# Reshaping a minibinder against a DUF1641 protein

The target is a DUF1641 domain-containing protein from Enterobacterales, and the sequence used here may be a single domain of it. The site is mostly helical, with nonpolar side chains lying among charged ones.

Target sequence: MPAADIDVMWTKLLKEDAGSRKMILEEIHELIRDGEIETAKGMLRTLIKVTCGFPAISNEVGRNSKSIMRMLSPDTDPGVKAFMAVVKAAERQSLKML

Starting binder, 88 residues: MKKKKKIRRYEYILRTIKAFVKVLRKLLRYYMGKDDEAVIKIEKKIDDAHERIKARPDDPRTIVKEFLEDVNDDFIELFEEIEEKKKQ

A model of the two together, with the target as the first chain:
């Protein structure tokens, strides 16, 4: 049997359902509050990938996509202002989607 | 790739999947008013995959691959259930 393609399953749900995007964003904020930054990065990276894409985030925050992807990779230590700017941009982009 | 860095990469993948499953649990709880057994089953399989990596850290890739193959139908079932409940 083929392995699960979790990204495909999440892409359909997250593109079609604003409530699911809100719940993902709430979980990301909860993880940040709990200091679970590495997990928050992973969720945020997946949310961006399957919804608005990194170019949209890049345009909004004024940082190239490669820099944003590195910021969200494991074991990096981005500045709090830069990281939260990406979180806020992902939230705004998610609200724009139908 | 160094053994420790490879292990952290696959543990990161599992933790990220677990966080997404936590959201699925909340969605199903919202629509159903109780926890779904299929979500609990998947959460146990994630925890088992973590334990397998701890016990046999030589090949975390194979452990995660087998986990993904094992849970594929479970995830399909969950997403179909979410779709079904959203119509109600």
């Amino acid at each position: 049997m083929p392995a699960a393609d979790i990204d495909v399953m999440w892409t359909k749900l997250l593109k079609e359902d604003a409530g699911s995007r809100k719940m993902i964003l709430e979980e990301i904020h909860e993880l940040i509050r709990d200091g679970e930054i590495e997990t928050a990065k992973g969720m945020l990276r997946t949310l961006i990938k399957v919804t608005c894409g990194f170019p949209a985030i890049s345009n909004e925050v004024g940082r190239n996509s490669k820099s944003i992807m590195r910021m969200l990779s494991p074991d990096t230590d981005p500045g709090v202002k830069a990281f939260m700017a990406v979180v806020k941009a992902a939230e705004r982009q998610s609200l724009k989607m139908l | 790739m160094k053994k420790k860095k490879k292990i952290r990469r696959y543990e990161y993948i599992l933790r990220t999947i677990k966080a997404f499953v936590k959201v699925l649990r909340k969605l199903l709880r919202y629509y159903m008013g109780k926890d779904d057994e299929a979500v609990i089953k998947i959460e146990k399989k994630i925890d088992d995959a973590h334990e397998r990596i701890k016990a046999r850290p030589d090949d975390p890739r194979t452990i995660v691959k087998e986990f993904l193959e094992d849970v594929n139908d479970d995830f399909i079932e969950l997403f179909e259930e979410i779709e079904e409940k959203k119509k109600q």

The binder meets the site with helices 1 and 3. All structures and binding effects described here come from computation, and only experiments could confirm them. Each candidate is made from the template, the best design so far, and compared with it.

## K34P

What happens when proline replaces binder K34, a loop residue with no lasting target contact?

Predicted affinity decreases, and the starting design remains the template. P34 makes no lasting contact either, so the interface offers no explanation. Proline may restrict the loop's backbone in an unhelpful way.

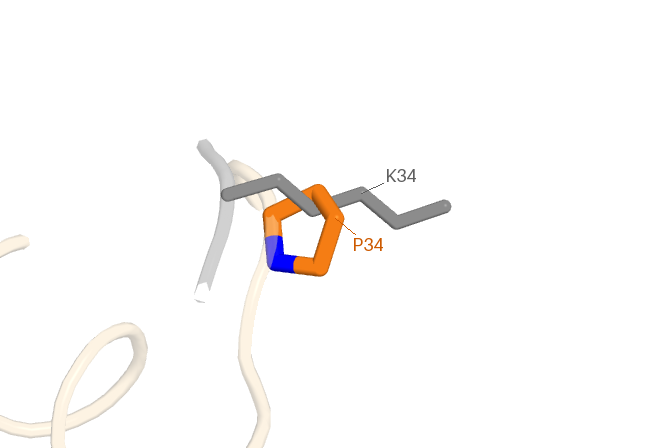
K34P is shown with the old side chain gray and the new one orange; target residues, blue in close-ups, are too distant to appear here. Throughout, dashed lines are the polar contacts of just the one model drawn; the text follows the consensus of the predictions, so the two can differ.

## L68F

Binder L68, in helix 3, has no consistent partner on the target. Does a larger phenylalanine make a difference?

Predicted affinity is about the same, and the template stays. F68 reaches target A3 and I6, while binder V23 loses contact with target W10. The gain and loss may offset each other.

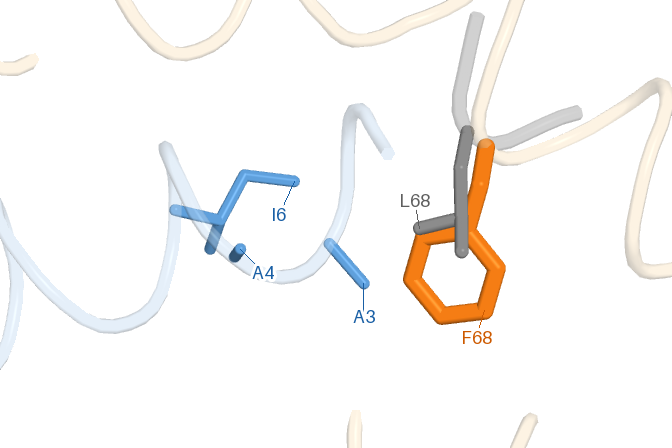
L68F is shown with target A3, A4 and I6.

## L27I

Binder L27, in helix 1, rests against target S20 and M23. Can changing it to its isomer, isoleucine, matter?

The substitution is computed to be favorable and enters the template. I27 keeps both partners, while binder I82 gains target L13 and binder V23 loses target W10. Branching closer to the backbone may seat the helices a little differently.

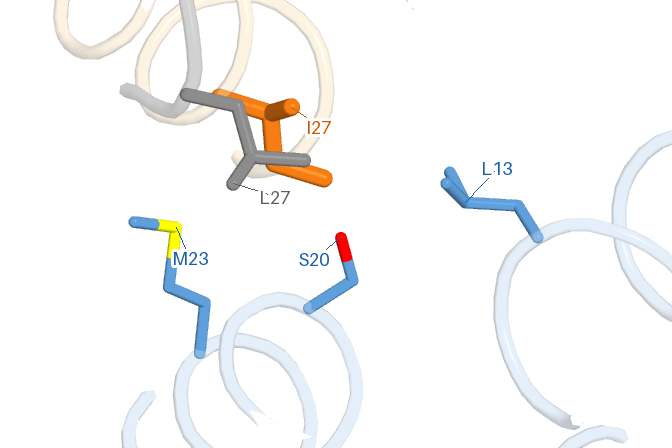
L27I is shown with target L13, S20 and M23.

## I27T, F75D and I76Q

Binder I27 touches target S20 and M23, while F75 and I76 in helix 3 touch target I6 and M9, respectively. What if they become threonine, aspartate and glutamine?

Predicted affinity decreases sharply, and the candidate is dropped. T27 only grazes target S20 and M23, and D75 only grazes target I6 and M9, though Q76 still meets M9. Polar side chains probably cover this largely nonpolar surface poorly, but their separate effects are unknown.

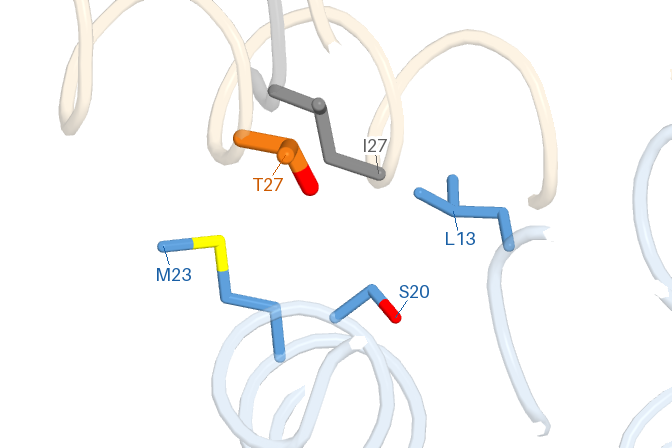
I27T is shown with target L13, S20 and M23.

## R8T, F79S and E83F

Binder R8 in helix 1 forms a salt bridge with target D75. In helix 3, F79 lies against target M9, W10 and L13, and E83 sits near the like-charged target E16. How do R8T, F79S and E83F fare together?

The candidate comes out behind in the prediction and is set aside. T8 loses the bridge, S79 retains only target M9, and F83 meets target K12. The bridge from binder K22 to target E30 also disappears. These losses plausibly outweigh any relief of repulsion.

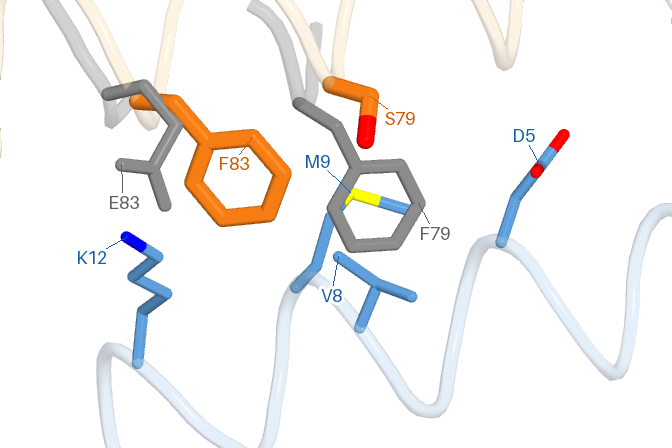
F79S and E83F are shown with target D5, V8, M9 and K12, with the old binder laid onto the new pose.

## V23M, N72Y and K86N

Binder V23 in helix 1 nestles against target M23, I24 and E27. In helix 3, N72 brushes target D5 and I6, and K86 touches target D17. What follows from V23M, N72Y and K86N?

The set is predicted to diminish binding greatly, so the template stands. The binder cannot be placed reliably, leaving no new contacts to interpret. A long methionine might crowd the valine's space, but no single substitution can be blamed.

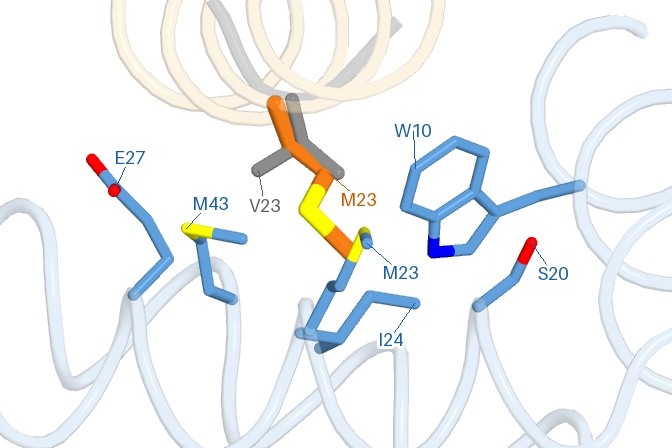
Binder V23M is shown with target W10, S20, M23, I24, E27 and M43.

## R8M, I27L and N72Q

Binder R8 pairs with target D75, binder I27 contacts target S20 and M23, and binder N72 skims target D5 and I6. Where do methionine, leucine and glutamine, respectively, leave the design?

Predicted affinity decreases, and none is kept. Q72 gains a hydrogen bond to target D5, but M8 cannot form the salt bridge. L27 meets target L13 and M23, while binder I82 loses L13. This fits the earlier preference for isoleucine, though the lost bridge may also contribute.

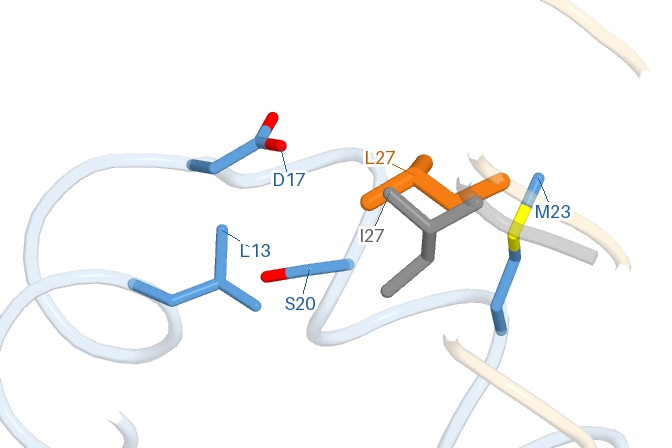
I27L is shown with target L13, D17, S20 and M23.

## I27N

Suppose binder I27, against target S20 and M23, changes alone to the similarly sized asparagine. What is the effect?

The substitution is computed to be strongly unfavorable, so isoleucine stays. N27 retains only target M23, binder Y30 loses that same methionine, and binder I82 loses target L13. As the threonine candidate suggests too, this position seems to need a nonpolar side chain, which may also support neighboring contacts.

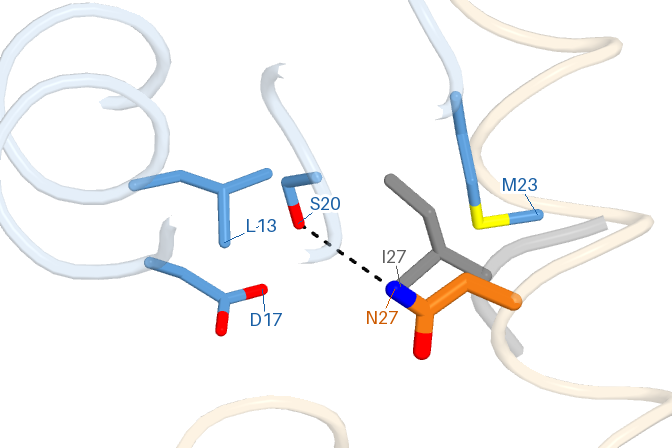
I27N is shown with target L13, D17, S20 and M23.

## Y12D, L24M and I82E

Binder Y12 in helix 1 lies on target G42 and P74 and hydrogen-bonds to the G42 backbone. Binder L24 touches target W10, and binder I82 touches target L13. What do Y12D, L24M and I82E do?

The candidate comes out about level in the prediction, and the template is retained. M24 still touches target W10, while D12 and E82 lie near like charges on target E38 and D17, respectively. The contacts do not explain why lost packing and apparent repulsion are tolerated.

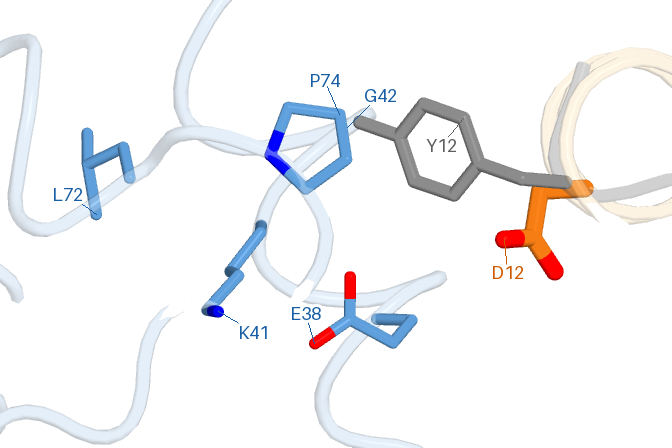
Y12D is shown with target E38, K41, G42, L72 and P74.

## F20L, L24Y and K26Q

In helix 1, binder F20 sits among target W10, I24, M43 and T46. Binder L24 also touches W10, and binder K26 forms salt bridges with target E27 and E30. How does the design respond to F20L, L24Y and K26Q?

Predicted affinity decreases steeply, and the candidate is discarded. No dependable bound arrangement emerges. Reshaping the packing around target W10 while removing a positive charge may be too disruptive, but the causes cannot be separated.

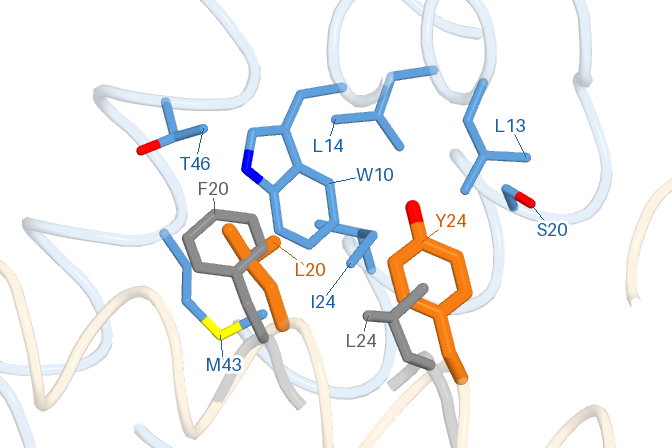
F20L and L24Y are shown with target W10, L13, L14, S20, I24, M43 and T46.

## F79Y

Binder F79 presses against target M9, W10 and L13. What does adding a hydroxyl, to make tyrosine, do?

It is predicted to diminish binding and is not kept. Y79 contacts target M9 and K12, giving up W10 and L13, and binder I76 loses M9. The cost of burying a hydroxyl may turn the ring away from the nonpolar patch.

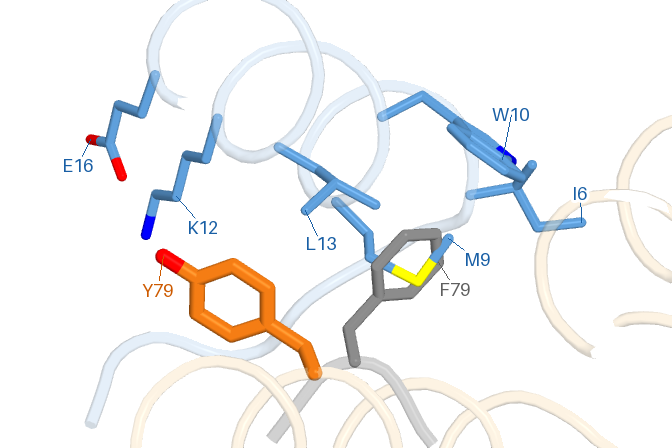
F79Y is shown with target I6, M9, W10, K12, L13 and E16.

## F79A

And if alanine replaces binder F79, taking the ring off target M9, W10 and L13?

This is computed to be unfavorable, and phenylalanine remains. A79 makes no persistent target contact, and binder I76 again loses target M9. A methyl group is probably too short to reach the patch.

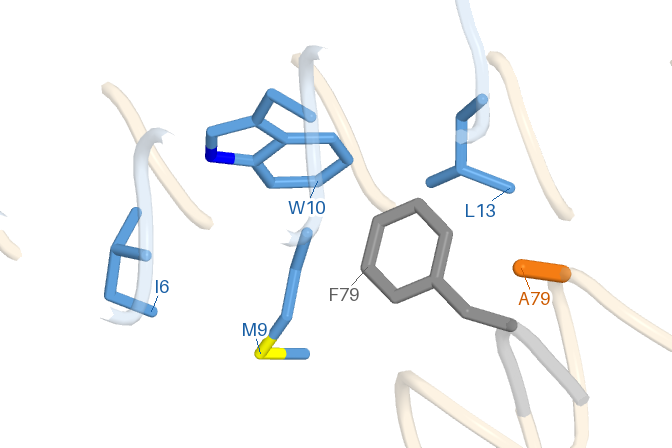
F79A is shown with target I6, M9, W10 and L13.

## F20Q

Binder F20 is surrounded by target W10, I24, M43 and T46. What happens when polar glutamine takes its place?

Predicted affinity increases greatly, and this candidate becomes the template. Q20 hydrogen-bonds to target W10 and T46 while still lying against W10 and M43. Binder V23 and I27 also gain contact with W10, and binder F75 with target M9.

Tryptophan has a ring NH and threonine a hydroxyl. Glutamine's amide probably satisfies these groups as phenylalanine cannot, and its slimmer shape may let its neighbors close in.

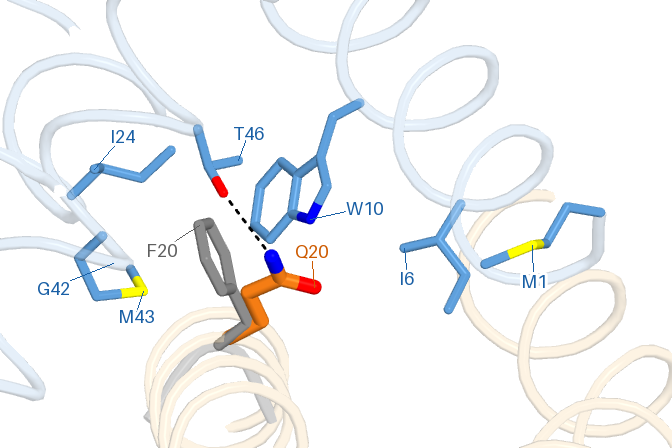
F20Q is shown with target M1, I6, W10, I24, G42, M43 and T46.

## K26M, F79W and E83Q

Binder K26 pairs with target E27 and E30, binder F79 covers target M9, W10 and L13, and binder E83 lightly touches target K12 and L13. What comes of K26M, F79W and E83Q?

The candidate comes out far behind in the prediction, leaving the template unchanged. M26 trades the salt bridges for contact with target M23, W79 meets target M9 and K12, and Q83 has no regular partner. Binder Q20 also loses its hydrogen bond to target W10. Lost charge pairing and an oversized ring could both contribute.

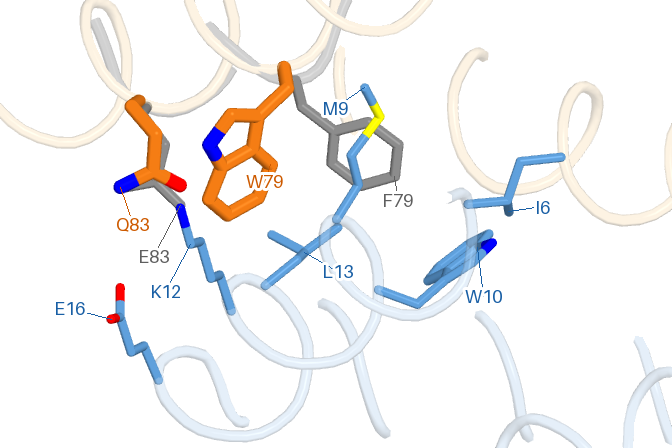
F79W and E83Q are shown with target I6, M9, W10, K12, L13 and E16.

## Y12W, R15N and N72E

Binder Y12 now rests on target E38, G42 and P74 and hydrogen-bonds to the backbone of target L72. Binder R15 grazes target T39, and binder N72 grazes target D5 and M9. How do Y12W, R15N and N72E compare?

They are predicted to boost binding, and all three join the template. W12 keeps the tyrosine's packing partners, adds target R45 and hydrogen-bonds to the backbone of target E38. N15 still only grazes target T39, and E72 sits near the like-charged target D5. The broader ring is a plausible contributor, but no candidate tests it alone.

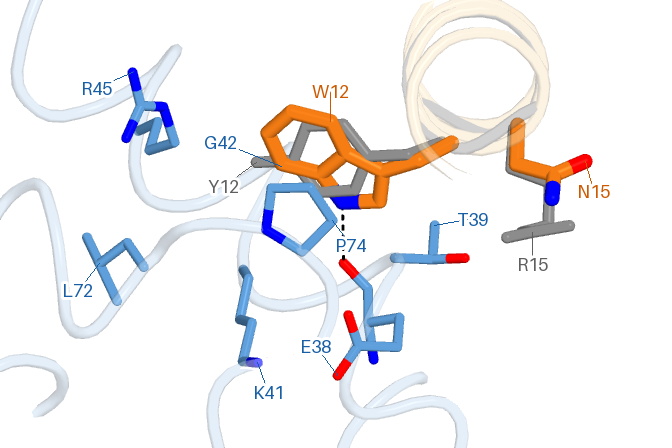
Y12W and R15N are shown with target E38, T39, K41, G42, R45, L72 and P74.

## L68Y

In this template, binder L68 touches target P2 and A3. Does tyrosine change the picture?

Predicted affinity is essentially unchanged, so leucine stays. Y68 contacts target M1, A3 and I6. As with phenylalanine, a ring here brings no evident gain, perhaps because the end of the target chain adjusts easily.

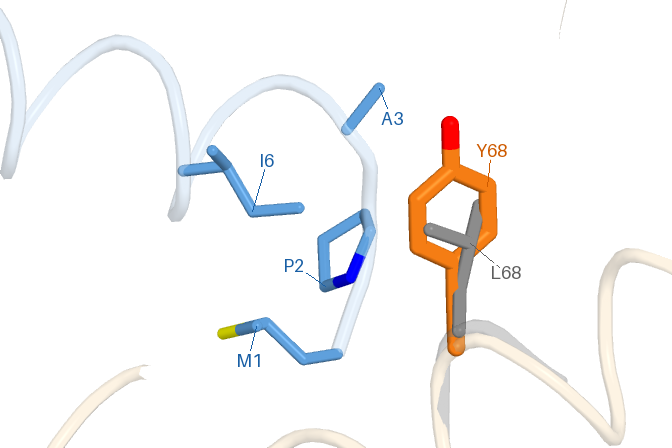
L68Y is shown with target M1, P2, A3 and I6.

## L68M, E69D and I76V

Binder L68 meets target P2 and A3, binder E69 has no lasting partner, and binder I76 meets target M9. What do the conservative substitutions L68M, E69D and I76V add up to?

They are computed to be roughly neutral and are not adopted. M68 touches target M1 and I6, D69 hydrogen-bonds to the M1 backbone, and V76 keeps target M9. Binder F75 shifts from target M9 to M1, so contacts seem to be exchanged without net benefit.

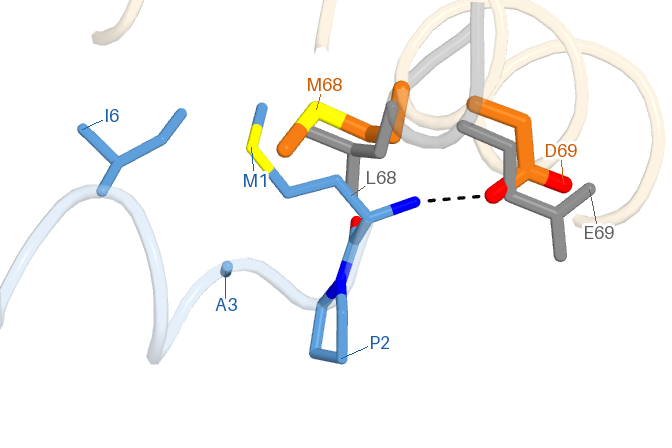
L68M and E69D are shown with target M1, P2, A3 and I6.

## The resulting design and the target's preferences

The best design carries L27I, F20Q, Y12W, R15N and N72E. It comes out far ahead of the start in the prediction, with a confidently modelled interface.

Final sequence: MKKKKKIRRYEWILNTIKAQVKVLRKILRYYMGKDDEAVIKIEKKIDDAHERIKARPDDPRTIVKEFLEDVEDDFIELFEEIEEKKKQ

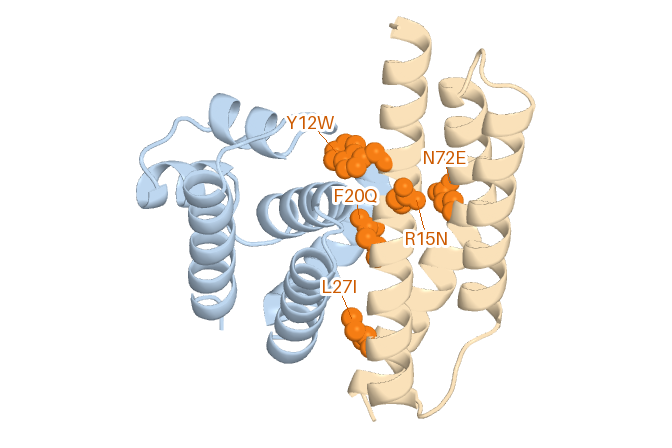
The final complex is shown with the target pale blue, the binder pale orange and side chains that differ from the start as orange spheres.

The predictions favor a binder built around target W10. Glutamine at binder position 20 supplies hydrogen bonds to target W10 and T46, with nonpolar binder V23, L24 and I27 gathered around the tryptophan. Isoleucine is the preferred residue among those tried at position 27. On helix 3, the predictions favor phenylalanine at position 79, the only side chain tried there that spans target M9, W10 and L13, flanked by nonpolar binder F75 and I76.

Around this center, the favored design pairs binder K22 and K26 with target E27 and E30, and binder R8 with target D75, and lays binder W12 over target G42 and P74. None of these features is tested alone, and a candidate with aspartate at position 12 holds level.

The predictions argue against short polar residues at binder position 27, shrinking or enlarging F79, and proline at loop position 34. Less directly, they caution against removing the salt bridges or making positions 75 and 76 polar. Extra contact with the target's N-terminus brings no clear predicted gain.